# Substitutions in a nanobody against Bacillus HPr

The target was the phosphocarrier protein HPr from Bacillus.

Target sequence: MRIEKNLIVTRKDGIYARPASEIVDGLKDYSCSVEFIFNDKKINAKSILQLMGLAVKRGAEIHVILDGEDADDALVFMQWFFK

Starting nanobody (both chains are numbered sequentially, without an antibody scheme): EVQLLESGGGEVQPGGSLRLSCAASGFTISSYDTSWYRQAPGKQREWVSTIFADGDIYYAESVKGRFTISRDNAKNTLYLQMSSLRAEDTAVYYCAARDGSDKYVNPFRADSIKYWGQGTLVTVKP

Backbone model:
Amino acid sequence: MRIEKNLIVTRKDGIYARPASEIVDGLKDYSCSVEFIFNDKKINAKSILQLMGLAVKRGAEIHVILDGEDADDALVFMQWFFK
Amino acid sequence: EVQLLESGGGEVQPGGSLRLSCAASGFTISSYDTSWYRQAPGKQREWVSTIFADGDIYYAESVKGRFTISRDNAKNTLYLQMSSLRAEDTAVYYCAARDGSDKYVNPFRADSIKYWGQGTLVTVKP
């Protein structure tokens, strides 16, 4: 199952050290792959180094690609995280 | 002491409806994130729905549009209204509560749950 969605980064600090670590921890038990795209750069959202390297600020829109059997559950977590 | 006691399970035909209840004691239900999980025979326990202390509600995609979570704070009771039931909904349904003290933990994982009920069996017959 492959899902693509645009999400707004609502966290005050964007996707820097603490939000990046929270994303990686929250995604670790989903079997699906999760990729973020921002400024034509595609990264693995399960990698804290790649997330931080994306340098996404609050208010930015990211494109999220989820692929696997639990992609829909992982999307629910990402929507909760950026609510 | 904390207790969660589920009721309302039973046998139902496909397309039928059931309402599950979870009576909570020992804590105020509206101060916790409260959830339903289910476990089919031979499978791992899976998340169904959560109503957060602040009132936000989330559903697993497999039940969205068919199940409704709610709570009655005066009765200290969590509910799950199930409709359009299918064979794959057959499972033991568990009431669950998580205190929100660890706010960066993924709230939908079963290992985030502090209190579990004993479960109530729902069987959707062919």

All structures and effects on binding described here were computed from a model's assessment of the interface, not measured.

## Round 1: tyrosine 104 to serine, phenylalanine 108 to glutamine, arginine 109 to leucine

In the binder's CDR3, Tyr104 rested against target Glu22, and Phe108 against Val76, Phe77 and Trp80. Binder Arg109 formed a salt bridge with target Asp29, close to the like-charged Lys28.

Together, the substitutions were predicted to impair binding severely, and the starting design remained the parent sequence. The variant could not be placed reliably. Lost aromatic packing was a plausible cause, but no single substitution could be blamed.

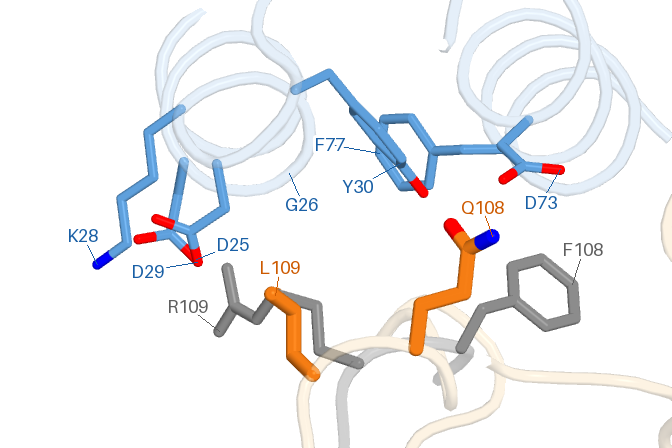
Phenylalanine 108 to glutamine and arginine 109 to leucine, overlaid on the earlier pose, with old side chains gray, new ones orange and target residues, including Lys28, Asp29 and Phe77, blue. Each close-up shows one of several predicted models, with close polar atoms joined by dashes; the text counts only contacts that most of the models share.

## Round 2: tyrosine 58 to valine, tyrosine 59 to aspartate, phenylalanine 108 to valine

In CDR2, Tyr58 lay against target Val76 and Trp80, while Tyr59 only grazed Val76. Binder Phe108 covered the same hydrophobic patch, along with target Phe77.

This combination was also predicted to impair binding heavily and was dropped. No dependable pose emerged. Valines probably could not fill the space of the rings, although their effects were inseparable from that of the added charge.

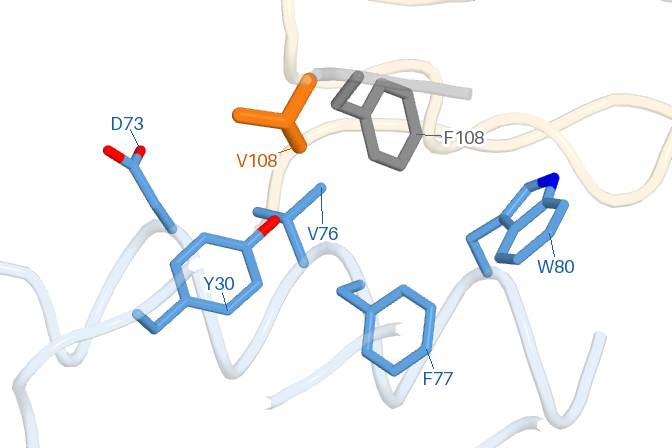
Phenylalanine 108 to valine, with target Val76, Phe77 and Trp80.

## Round 3: asparagine 106 to aspartate

Asn106 in CDR3 hydrogen-bonded to the target's Gly26 backbone and to Tyr30, and sat against Gly26 and Phe77.

Despite the similar shape, aspartate was predicted to impair binding greatly, so asparagine stayed. The Tyr30 bond and Phe77 contact survived, but the Gly26 contacts vanished. Aspartate lacks the amide NH2 that can donate to a backbone carbonyl, which likely explained the loss. Binder Arg109 and Asp111 also shed their like-charge contacts, without rescuing the variant.

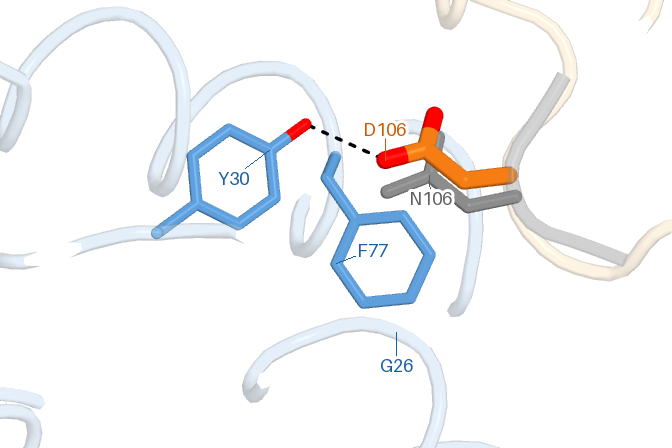
Asparagine 106 to aspartate, with target Gly26, Tyr30 and Phe77.

## Round 4: phenylalanine 52 to proline

The ring of Phe52 in CDR2 leaned on target Trp80.

Proline was predicted to impair binding sharply and was discarded. It made no consistent target contact, and the salt bridge from binder Asp56 to target Lys83 disappeared, although binder Tyr104 gained contact with target Arg11. Losing the ring probably mattered, and proline may also have distorted the loop.

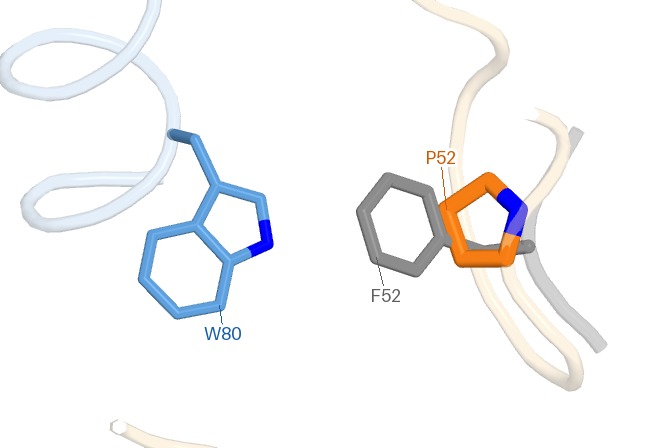
Phenylalanine 52 to proline, with target Trp80.

## Round 5: aspartate 56 to tyrosine

Asp56 in CDR2 formed a salt bridge with Lys83, the last residue of the target chain.

Predicted binding was essentially unchanged, and the parent sequence was retained. Tyrosine only brushed Lys83, while binder Val105 gained contact with target Asp25. The salt bridge seemed to contribute little, as is common for charge pairs at flexible chain ends.

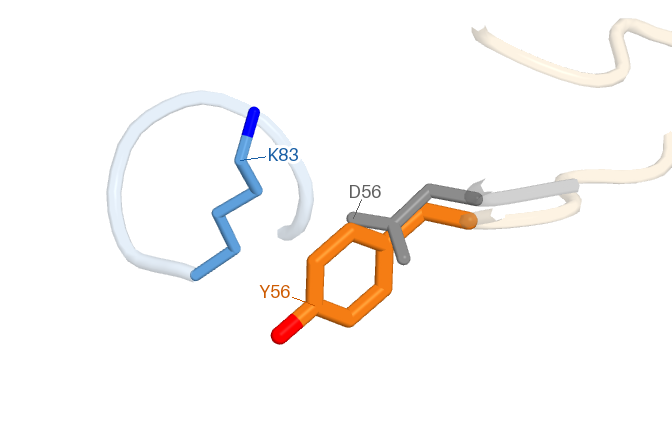
Aspartate 56 to tyrosine, with target Lys83.

## Round 6: tyrosine 58 to arginine

Binder Tyr58, which contacted target Val76 and Trp80, was now changed alone.

The substitution was predicted neither to improve nor to impair binding appreciably, and was not adopted. Arginine skimmed target Gln79, Trp80 and Lys83, and binder Tyr104 picked up target Arg11. The ring at 58 thus appeared dispensable, despite touching the hydrophobic patch.

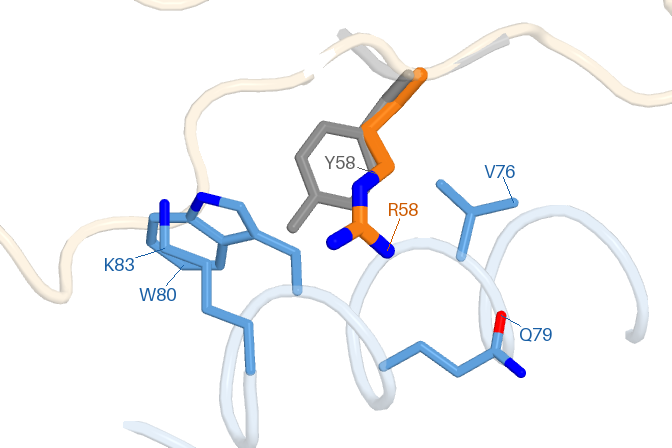
Tyrosine 58 to arginine, with target Val76, Gln79, Trp80 and Lys83.

## Round 7: phenylalanine 52 to alanine

This substitution cut binder Phe52, a partner of target Trp80, back to a methyl group.

It was predicted to impair binding strongly, and Phe52 stayed. The complex had no trustworthy pose. Since alanine lacks proline's backbone constraints yet also fared badly, the missing ring was the simplest explanation for both results.

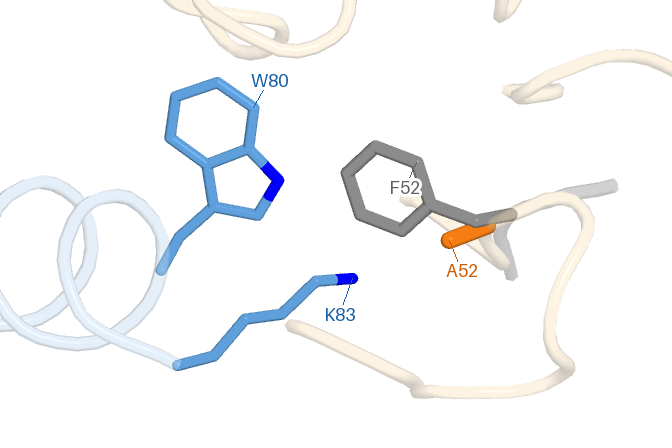
Phenylalanine 52 to alanine, with target Trp80 and Lys83.

## Round 8: phenylalanine 108 to threonine

Binder Phe108 spanned Val76, Phe77 and Trp80 on a target helix, and had so far been changed only in combinations.

Threonine alone was predicted to impair binding drastically and was rejected. The binder's placement became uncertain, probably because a small, polar side chain could not cover this hydrophobic surface. Losing Phe108 may therefore have been enough to account for rounds 1 and 2.

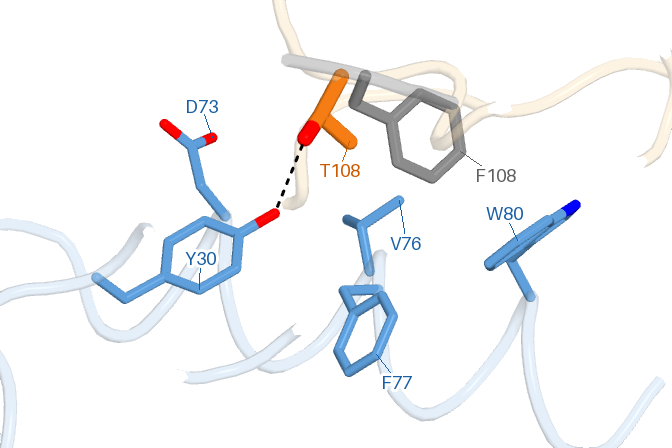
Phenylalanine 108 to threonine, with target Val76, Phe77 and Trp80.

## Round 9: aspartate 56 to threonine

Binder Asp56, paired with target Lys83, was exchanged for a small, neutral residue.

The prediction showed little difference in binding, so the parent sequence stood. Threonine had no lasting contact with the target. Together with the tyrosine result, this suggested that the charge at 56 was optional.

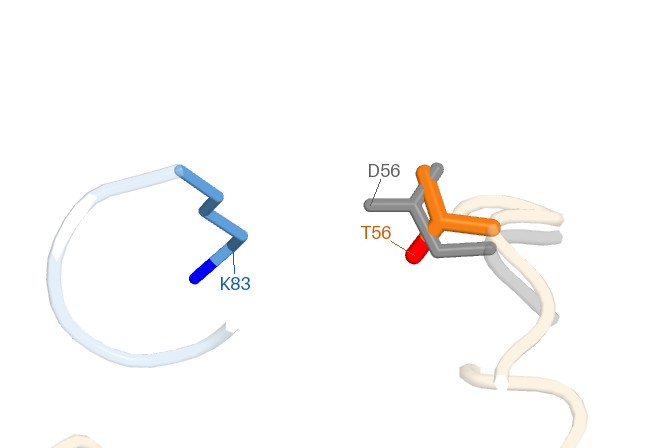
Aspartate 56 to threonine, with target Lys83.

## Round 10: arginine 98 to alanine

Arg98, at the base of the binder's CDR3, had no persistent contact with the target.

Alanine was predicted to impair binding severely and was not kept. It did not engage the target either, so the contacts left the result unexplained. Arg98 may have supported the shape of CDR3 from within the nanobody.

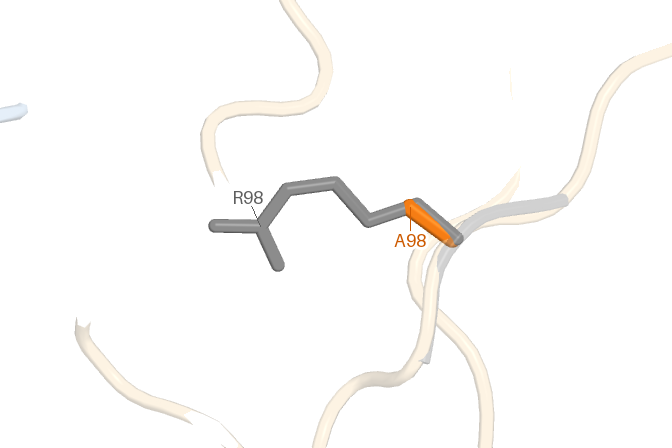
Arginine 98 to alanine, with the old binder overlaid on the new pose and no target residue near enough to draw.

## Round 11: aspartate 111 to arginine

Asp111 in CDR3 held its negative charge close to that of target Asp29.

Reversing the charge was predicted to improve binding, and this variant became the parent sequence. Arg111 formed salt bridges with target Asp25 and Asp29, though it lay near the positive Lys28. Binder Arg109 gave up its Asp29 salt bridge and its proximity to Lys28, instead hydrogen-bonding to the Asp29 backbone and resting on target Tyr30. Turning repulsion into attraction likely drove the gain.

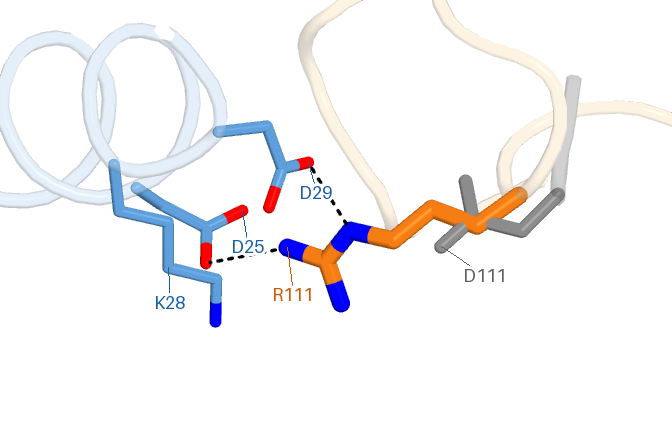
Aspartate 111 to arginine, with target Asp25, Lys28 and Asp29.

## Round 12: proline 107 to alanine

Pro107, between Asn106 and Phe108 in CDR3, sat against target Trp80.

Relative to the new parent sequence, alanine was predicted to impair binding, and proline was retained. Ala107 still met Trp80, and binder Asp54 gained a salt bridge with target Lys83, so lost contacts were not an evident cause. Proline's rigid ring may have held its neighbors in position.

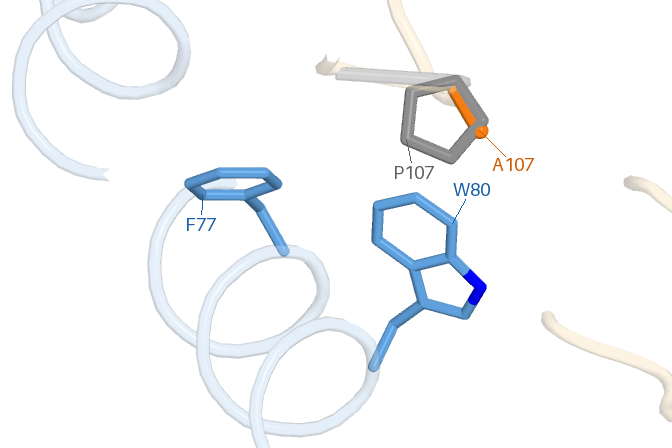
Proline 107 to alanine, with target Phe77 and Trp80.

## Round 13: valine 105 to isoleucine

In the parent sequence, Val105 of CDR3 lay against target Glu22 and Asp25.

Isoleucine left predicted binding about level and was not carried forward. It made only glancing contact with target Asp25 and Trp80, suggesting that the extra carbon found no pocket to fill.

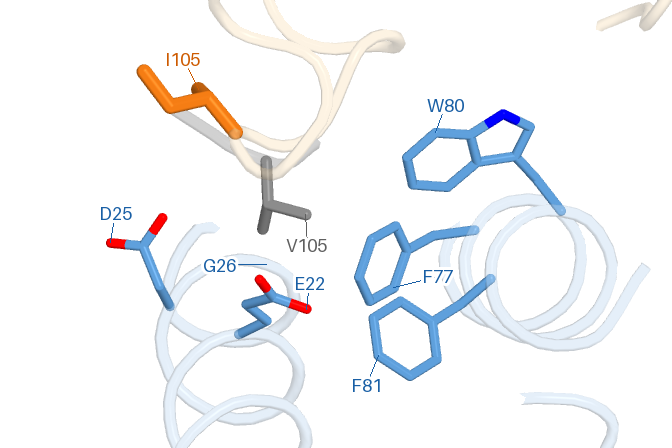
Valine 105 to isoleucine, with target Glu22, Asp25 and Trp80.

## Round 14: arginine 109 to isoleucine

Binder Arg109 now hydrogen-bonded to the backbone of target Asp29 and nestled against Asp29 and Tyr30.

Isoleucine was predicted to improve binding and joined Arg111 in the parent sequence. It lost the hydrogen bond but kept the packing. With Arg111 already pairing with Asp29, a compact hydrophobic residue may have suited this spot better than another flexible, positive one.

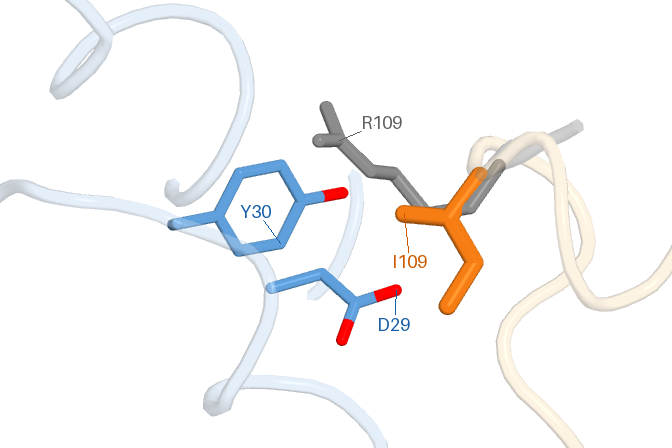
Arginine 109 to isoleucine, with target Asp29 and Tyr30.

## Round 15: tyrosine 104 to methionine

By this stage, binder Tyr104 touched target Arg11, Glu22 and Phe81.

The change to methionine was predicted to impair binding and was set aside. Only the Glu22 contact remained, and binder Ile109 lost its contact with target Tyr30. A broad, flat ring probably bridged this surface better than a narrow, flexible chain.

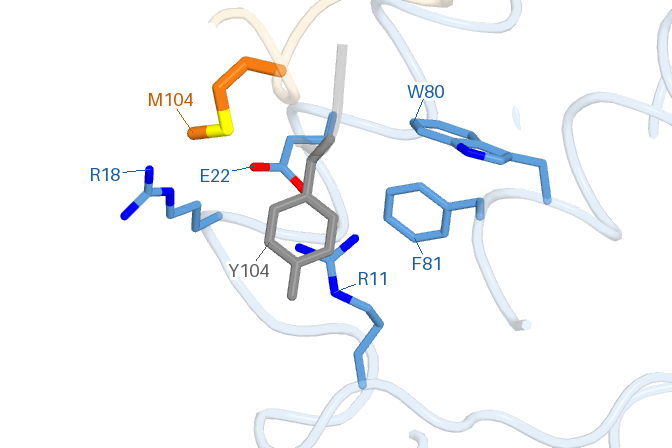
Tyrosine 104 to methionine, with target Arg11, Glu22 and Phe81.

## Round 16: serine 31 to threonine, alanine 53 to proline, lysine 103 to glycine

Neither Ser31 in CDR1 nor Ala53 in CDR2 regularly contacted the target, and Lys103 in CDR3 only grazed target Trp80.

As a set, the substitutions were predicted to improve binding, and all were kept. Thr31 and Pro53 stayed clear of the target, Gly103 still just reached Trp80, and binder Tyr58 regained contact with target Val76. These contacts did not clearly explain the gain. Loop shape may have changed favorably, but no substitution could be credited individually.

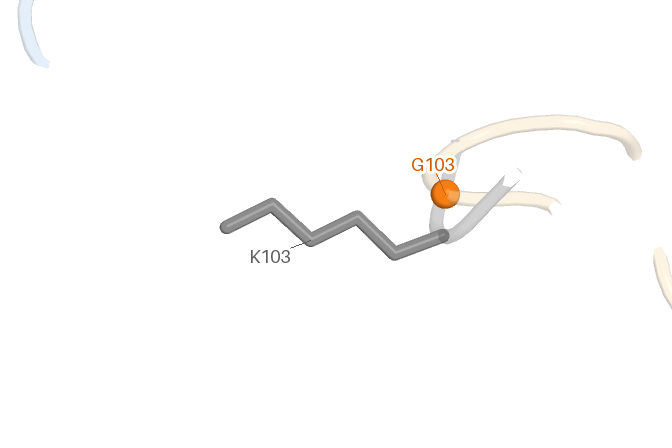
Lysine 103 to glycine, with no target residue near enough to draw.

## The final design and what the target favored

The best design came from round 16 and carried Thr31, Pro53, Gly103, Ile109 and Arg111. Together, these were predicted to improve binding greatly over the start, and the interface was modelled with confidence.

Final sequence: EVQLLESGGGEVQPGGSLRLSCAASGFTISTYDTSWYRQAPGKQREWVSTIFPDGDIYYAESVKGRFTISRDNAKNTLYLQMSSLRAEDTAVYYCAARDGSDGYVNPFIARSIKYWGQGTLVTVKP

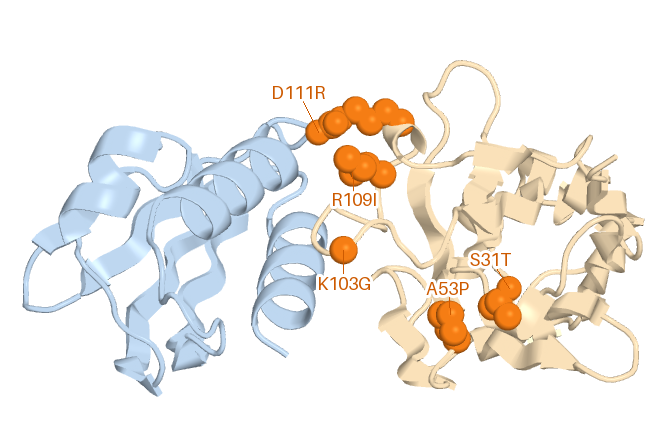
The final complex, with the target pale blue, the binder pale orange and side chains that differ from the start as orange spheres.

The predictions favored aromatic cover for the target's helical patch of Val76, Phe77 and Trp80, supplied by binder Phe108 and Phe52 with the rigid Pro107 alongside. They also favored an asparagine at binder position 106, able to bond to the target's Gly26 backbone, and a tyrosine at 104 reaching target Arg11, Glu22 and Phe81. Near the target's acidic Asp25 and Asp29, the preferred arrangement was a positive residue at 111 and a hydrophobic one at 109 against target Tyr30. Framework Trp47 and Glu61 contacted target Val76 and Asp72, respectively, but were never varied.

The predictions argued against shrinking the binder's rings at 52 or 108, placing a negative charge at 106 or 111, and trading Tyr104 for methionine or Pro107 for alanine. Positions 56, 58 and 105 tolerated the single substitutions tried. Arg98 was best left in place even without a steady target contact, so residues outside the interface could not be assumed free to change.